Q: The target is a Nepetoideae protein with a bifunctional inhibitor/plant lipid transfer protein/seed storage helical domain, and the binder is an 88-residue minibinder.

Target: MVRQSSTLWILGLLVVASAASHANAVSCPQAITMLLPCQDYLVNPSAKLTVPCCQAASKLNSLVHGKADLKDMCTCLKQAAAALHVIGDRAKSLPDQCHIQVPVPLDPNTDCSRL

Starting design: DEEEEELEEILEEIMELAEKFFSEEMAEQFREFIKFLRRMRKRRGRNGEDPREIRRQIRANLILMQIAFSEDHEEFRKELERILERLA

The two are predicted to dock like this:
């Protein structure tokens, strides 16, 4: 398993190139790093939703498949949302605004135990 | 600006700390994260945004990365906490 420093484009390629059946190898640090393009929109009322943010969210969503990964990812993102004081309405609406069907609501108040 | 130089020194200290405690693989993720923080600070500064809000956001990101990156690295977490107190 080989990882490069750029999480936005190389992790996806390396996972596919490994021909491994593990499509769920996204850790919490990787998810946070992948979503960095969205951070300004989520925390700064003056910021607008950007194409790079939507592309990053779509890519992360495509990498999260298993039930165990969903619970871990939900917990990770919930902690991140609380730590960054994200704007809750933006977090909840971001999937729809980017045309992404997520299995888990992106809400700081999500009950991750139900996954 | 003196405050800007202080922040840069703090970010470099954090990167050196991460390289001490983590594999090259994790250290590269820290490098990308630090680059993001530098770009975010410069962009929001150019936009005339409140320097105190920018500083608070940098601190929040570093606390988040402390939590996310140091699950099994208690000593790194403690060392980073000392650095973060200087950022308050």

How does the binder sit on the target?

A: All structures and binding effects here are model predictions, not experimental findings. The binder uses mainly its second and third helices. On helix 2, Phe33 and Phe36 rest against target Leu36, with Phe36 also reaching target Gln39. On helix 3, Leu64 nestles among target Ile32, Ala80, Ala83 and Leu84, while Ala68 and Phe69 cover target Pro29.

Polar contacts accompany this hydrophobic patch. Binder Gln57 and Asn61 hydrogen-bond to target Gln39, and Gln57 also leans on target Val43. Binder Arg43 forms a salt bridge with target Asp40, and binder Glu49, in a loop, hydrogen-bonds to target Asn44. This is the working design until a variant improves on it.

Q: Tell me whether E28Q+N61I affects how the binder binds the target.

A: It seems to: predicted binding weakens sharply, with no reliable placement on the target. Binder Glu28 has no lasting target contact, whereas isoleucine at 61 cannot make asparagine's hydrogen bond to target Gln39. That makes N61I the likelier cause, though the pair doesn't isolate it.

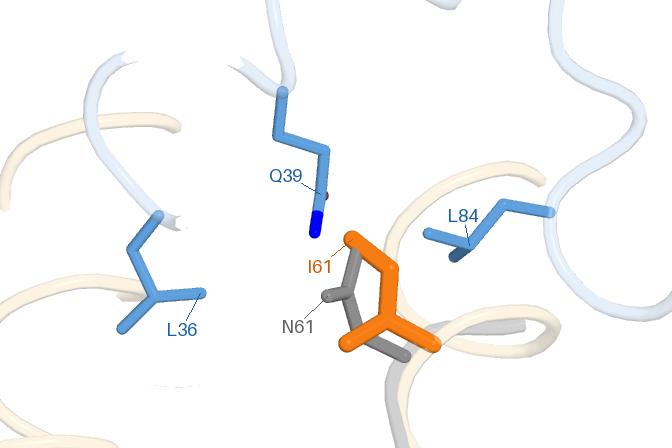
N61I is overlaid on the earlier pose, with the old side chain gray, the new one orange, and target Leu36, Gln39 and Leu84 blue. These views use one predicted model apiece and draw its polar contacts as dashes; the text goes by what most predictions agree on, which may be fewer bonds.

Q: If you tried E25D+F36I, what outcome would you anticipate?

A: A steep decline in predicted binding, and an uncertain pose. Binder Glu25 makes no steady contact, so suspicion falls on replacing Phe36. Shorter, branched isoleucine may not span target Leu36 and Gln39 as the ring does.

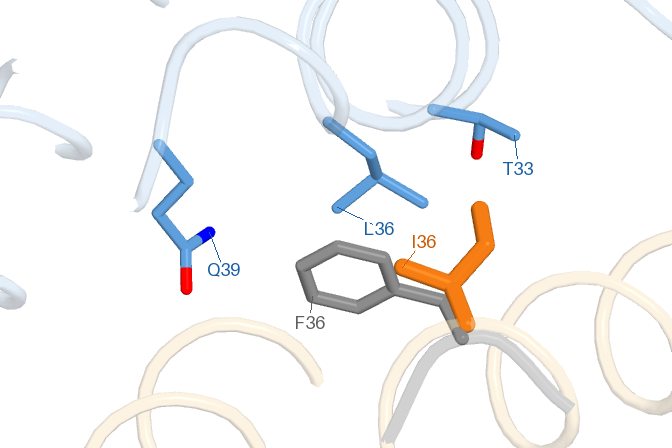
F36I is overlaid on the earlier pose beside target Thr33, Leu36 and Gln39.

Q: Is the M26F+L64Q variant predicted to be the better binder?

A: No, predicted far worse, without a convincing pose. Binder Met26 only grazes target Pro29, but Leu64 sits amid the target's hydrophobic side chains. Burying a polar amide there is probably costly, although M26F may contribute.

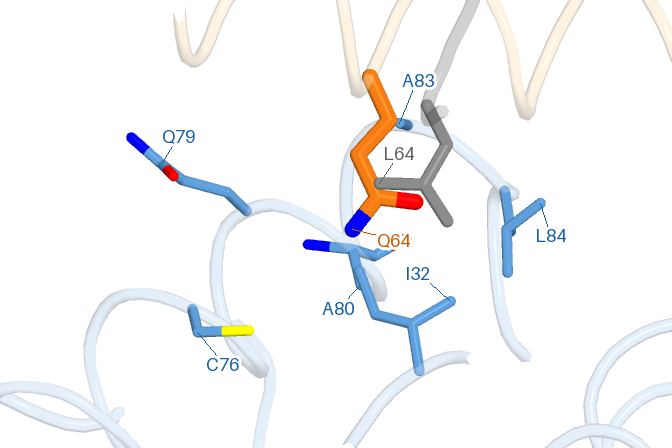
L64Q is overlaid on the earlier pose among target Ile32, Ala80, Ala83 and Leu84.

Q: Does R44Q+A60V affect binding?

A: It seems to: modelled binding weakens greatly, and no dependable pose emerges. Binder Arg44 only brushes target Asp40 and Asn44, as binder Ala60 does target Ala83 and Leu84. Such light contacts don't explain the loss, though valine might crowd a spot that suits alanine.

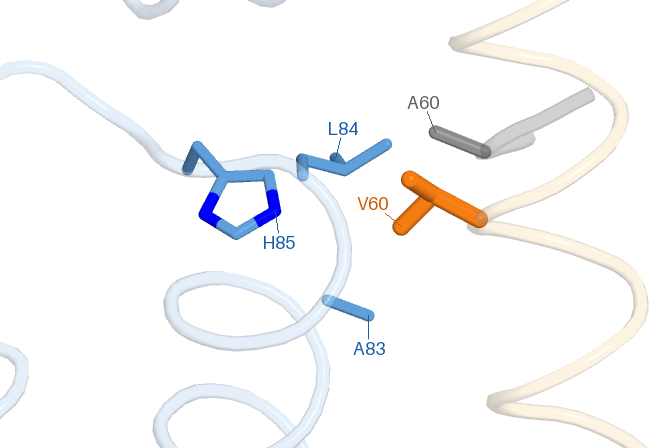
A60V is overlaid on the earlier pose near target Ala83, Leu84 and His85.

Q: What would you anticipate from A60I+N61W?

A: A large predicted decline, with the pose unresolved. Both neighbors on binder helix 3 grow, and the Asn61 amide that bonds to target Gln39 disappears. Crowding, the missing bond or both could be responsible.

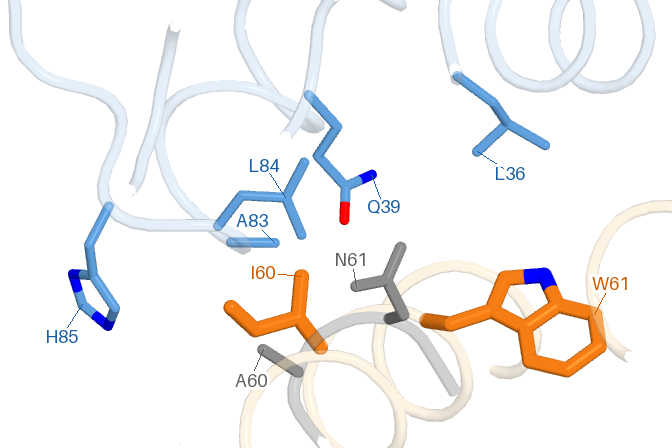
A60I+N61W is overlaid on the earlier pose near target Leu36, Gln39, Ala83 and Leu84.

Q: Is L64W predicted to bind better?

A: No, predicted much worse, with no trustworthy pose. This substitution isolates binder position 64. Tryptophan is hydrophobic too, so the likely problem is fit: the space among target Ile32, Ala80, Ala83 and Leu84 appears too small for its fused rings.

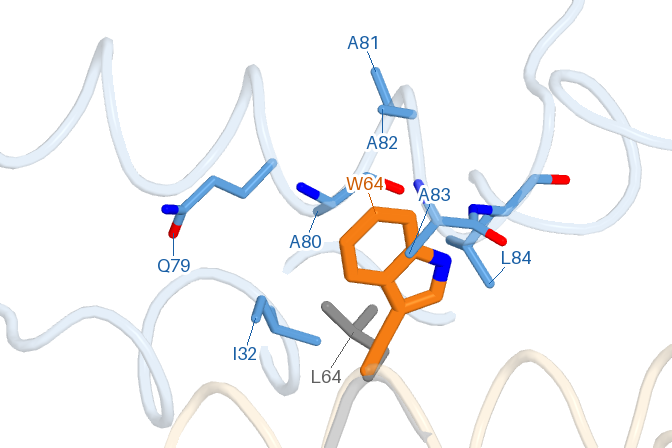
L64W is overlaid on the earlier pose among target Ile32, Ala80, Ala83 and Leu84.

Q: Tell me whether F33N+A68S affects binding.

A: It seems to: computed binding falls steeply, and placement becomes uncertain. Binder Phe33 covers target Leu36, and binder Ala68 meets target Pro29. Both substitutions offer polar groups to nonpolar side chains, so either could hurt.

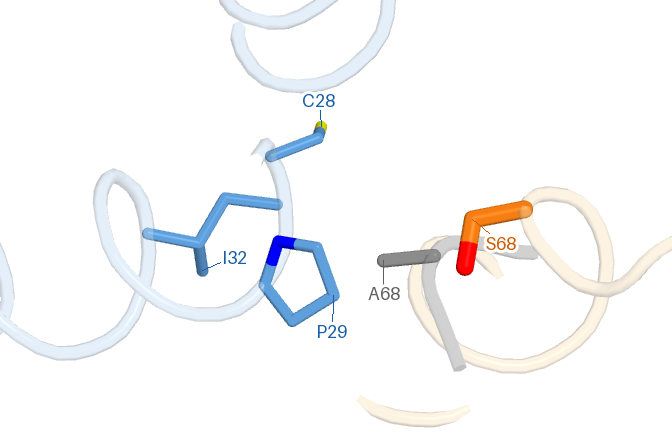
A68S is overlaid on the earlier pose beside target Cys28, Pro29 and Ile32.

Q: If you tried N61D+L64Y, what would you expect?

A: A severe decline in predicted binding, with no settled pose. Aspartate at binder 61 puts a charge beside target Gln39 and cannot donate a hydrogen bond. Tyrosine at binder 64 may overfill leucine's hydrophobic site. Their effects can't be separated here.

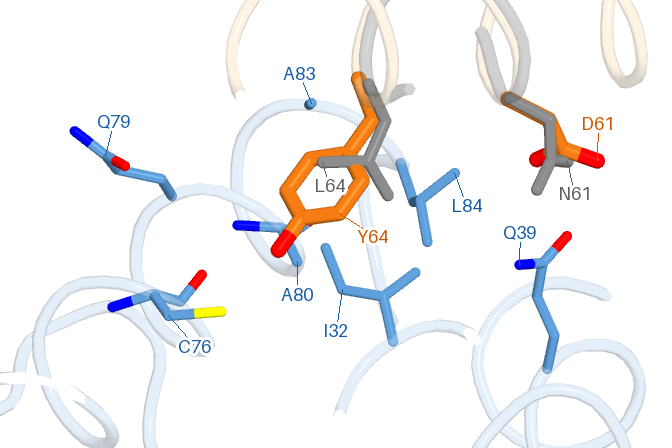
N61D+L64Y is overlaid on the earlier pose near target Ile32, Gln39, Ala80 and Leu84.

Q: Is E28A+N61R predicted to be the better binder?

A: No, predicted far worse, and its pose is unreliable. Binder Glu28 has no steady partner on the target, which points toward position 61. Arginine can hydrogen-bond, but its length and charge may not suit asparagine's place beside target Gln39.

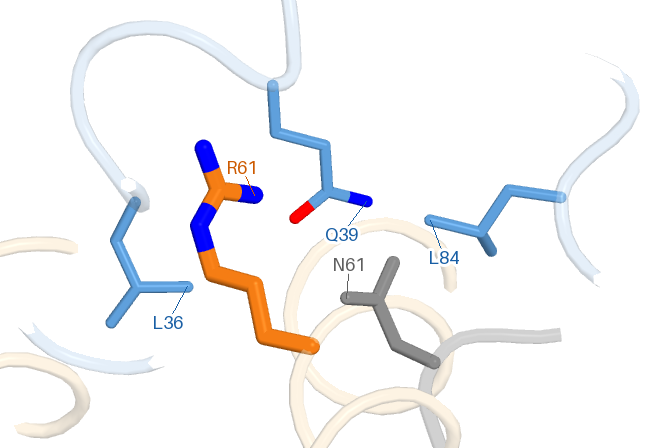
N61R is shown with target Leu36, Gln39 and Leu84.

Q: Does F33Y affect how the binder binds?

A: It seems to: predicted binding improves greatly. Binder Tyr33 keeps the ring against target Leu36 and also reaches target Ile32. Elsewhere, binder Met26 now packs against target Pro29, binder Asn61 against target Leu84, and binder Ile67 against target Gln79, while binder Ala68 leaves Pro29. No target hydrogen bond appears for the added hydroxyl, so the gain may reflect better seating of both helices. This becomes the working design.

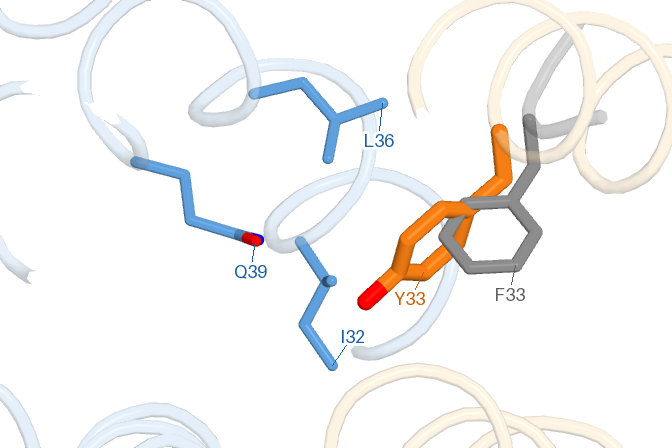
F33Y is shown with target Ile32, Leu36 and Gln39.

Q: What outcome would you anticipate for D1N+I83V?

A: An improvement in predicted binding. Neither binder position, at the N-terminus or in helix 4, steadily touches the target before or after. Binder Phe69 gains contact with target Ile32, but any link to these substitutions is indirect and unexplained. Both join the working design.

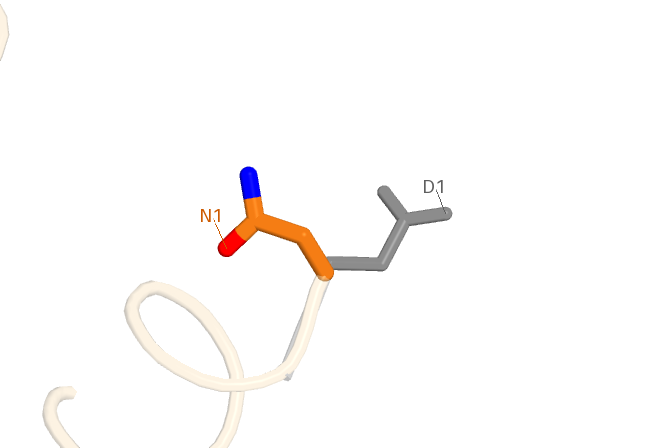
D1N is shown with no target residue close enough to draw.

Q: Is E25W+F36Y predicted to bind better?

A: No, predicted comparable. Binder Trp25 rests on target Gln30, which glutamate only skims, and binder Tyr36 keeps phenylalanine's contacts with target Leu36 and Gln39. Meanwhile, the working design's hydrogen bond from binder Gln29 to target Thr33 is lost. Gain and loss may cancel, and neither substitution is kept.

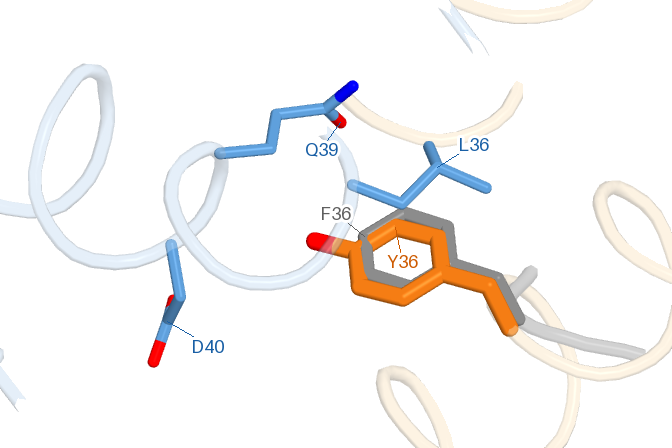
F36Y is shown with target Leu36, Gln39 and Asp40.

Q: Tell me whether R44L+Q57L affects binding.

A: It seems to: modelled binding weakens sharply, leaving no credible pose. In the working design, binder Arg44 grazes target Asn44 and binder Gln57 leans on target Val43. Leucines may be poor company for the polar groups nearby, but the contacts don't identify a cause.

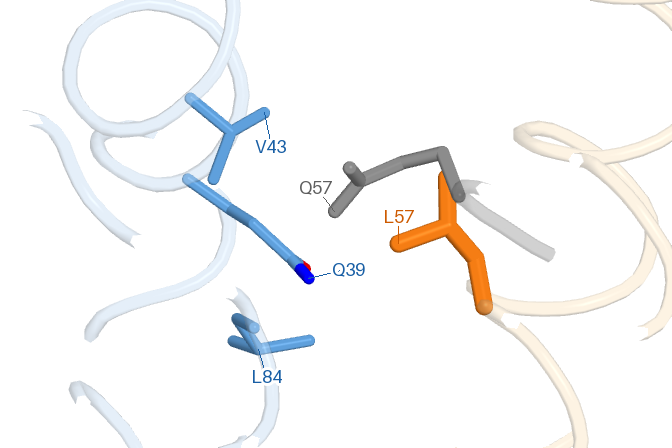
Q57L is shown with target Gln39, Val43 and Leu84.

Q: If you tried F69M, what would you anticipate?

A: A large predicted decline. Binder Phe69 spans target Pro29 and Ile32, whereas methionine reaches only Pro29. Binder Ala68 regains that proline, but binder Met26 loses it, and binder Gln57 leaves target Val43. The broad, rigid ring seems to seat the binder in a way a flexible chain cannot.

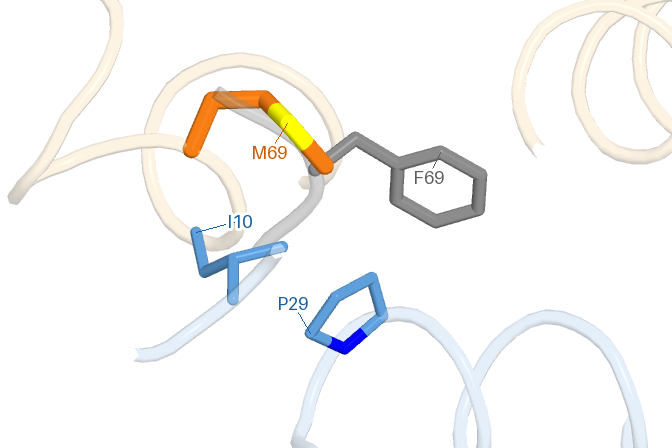
F69M is shown near target Ile10 and Pro29, with the old binder overlaid on the new pose.

Q: Is F36K+Q57R predicted to be the better binder?

A: No, predicted much worse, with its placement in doubt. Lysine replaces the binder's ring over target Leu36 and Gln39, and arginine replaces its glutamine against target Val43. Either charge might be unwelcome beside the nonpolar leucine and valine.

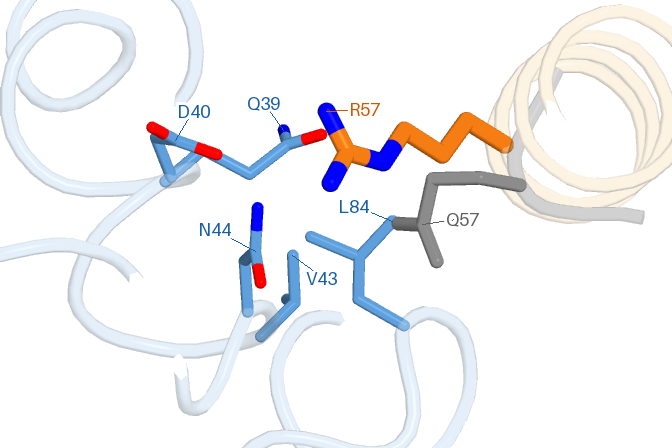
Q57R is overlaid on the earlier pose near target Gln39, Asp40, Val43 and Asn44.

Q: Does R43K+F69V affect binding?

A: It seems to: computed binding drops greatly. Binder Lys43 preserves the salt bridge to target Asp40, but binder Val69 holds neither target Pro29 nor Ile32. Although binder Ala68 returns to Pro29, binder Gln29 loses its bond to target Thr33 and binder Leu64 loses target Ala83. Given F69M, the missing ring is the likelier cause.

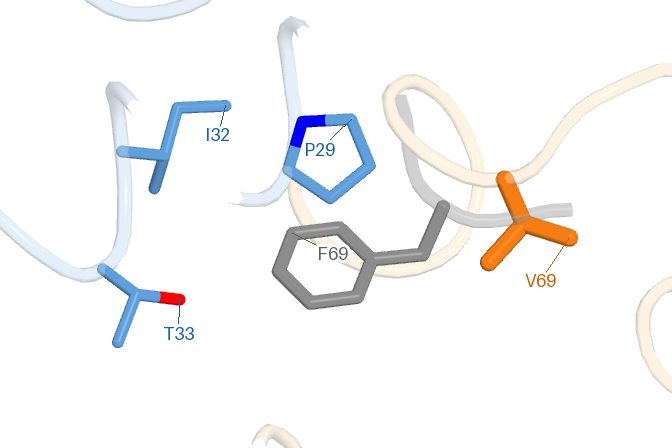
F69V is shown with target Pro29, Ile32 and Thr33.

Q: What would you expect from Q29L+Q57W?

A: An improvement in predicted binding. Binder Gln29 touches target Gln30 and hydrogen-bonds to target Thr33; leucine packs against both and adds target Pro29. Binder Trp57 gives up contact with target Val43 for a hydrogen bond to target Gln39, presumably through its ring NH. Binder Glu32 now meets target Thr33, and binder Met40 meets target Asp40, which loses its salt bridge to binder Arg43. Broader packing may outweigh the lost polar contacts, though neither substitution can take sole credit. Both enter the working design.

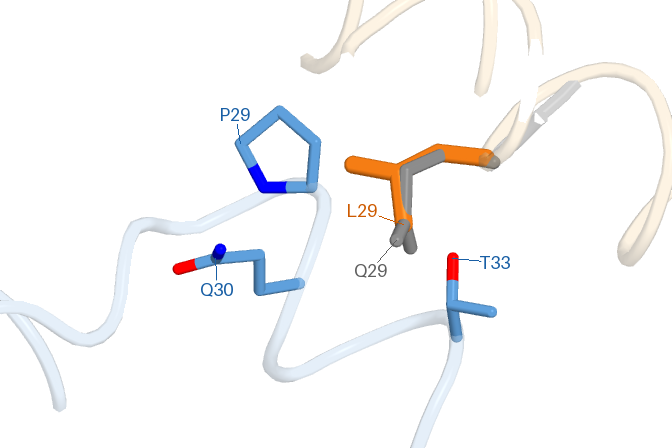
Q29L is shown with target Pro29, Gln30 and Thr33.

Q: Is F36I on its own predicted to bind better?

A: No, predicted far worse. Binder Ile36 still touches target Leu36 but misses target Gln39. Binder Leu64 loses target Ala83, binder Phe69 loses target Ile32, and binder Glu49 comes near the like-charged target Asp40. Removing the ring appears to unsettle the wider interface.

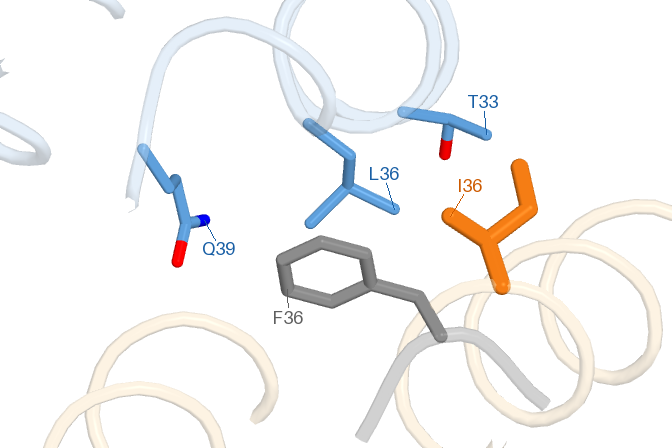
F36I is shown with target Thr33, Leu36 and Gln39.

Q: Which design comes out best overall?

A: The one carrying D1N+Q29L+F33Y+Q57W+I83V. It is predicted to bind far better than the start, with a confidently modelled interface.

Final design: NEEEEELEEILEEIMELAEKFFSEEMAELFREYIKFLRRMRKRRGRNGEDPREIRRWIRANLILMQIAFSEDHEEFRKELERVLERLA

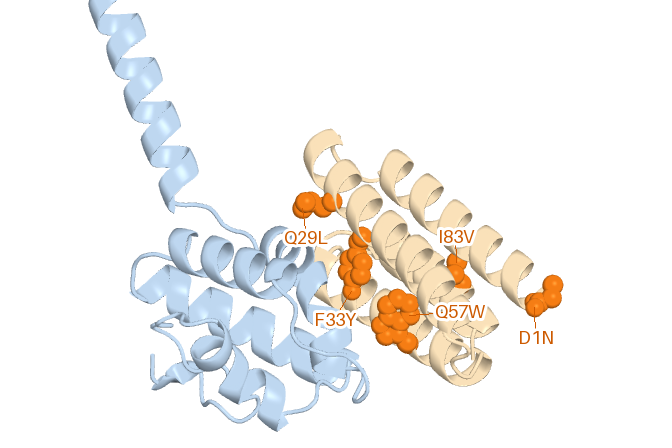
The whole final complex shows the target in pale blue, the binder in pale orange, and side chains that differ from the start as orange spheres.

Q: What does this target want from a binder?

A: The predictions favor closely fitted hydrophobic cover over target Pro29, Ile32, Leu36, Ala80, Ala83 and Leu84. On the binder, that means tyrosine at 33, leucine at 64, phenylalanine at 69 and an aromatic ring at 36, where tyrosine also seems tolerated. Binder Met26 and Ile67 add supporting contacts.

They also favor neutral hydrogen-bonding partners for target Gln39, here binder Asn61 and Trp57, although the evidence for Trp57 is shared with binder Leu29. The salt bridge to target Asp40 appears dispensable.

The clearest things to avoid in the binder are tryptophan at 64 and loss of the ring at 36 or 69. Paired substitutions also argue, less directly, against a polar residue at 64, a small polar one at 33, extra bulk at 60 and replacing Asn61.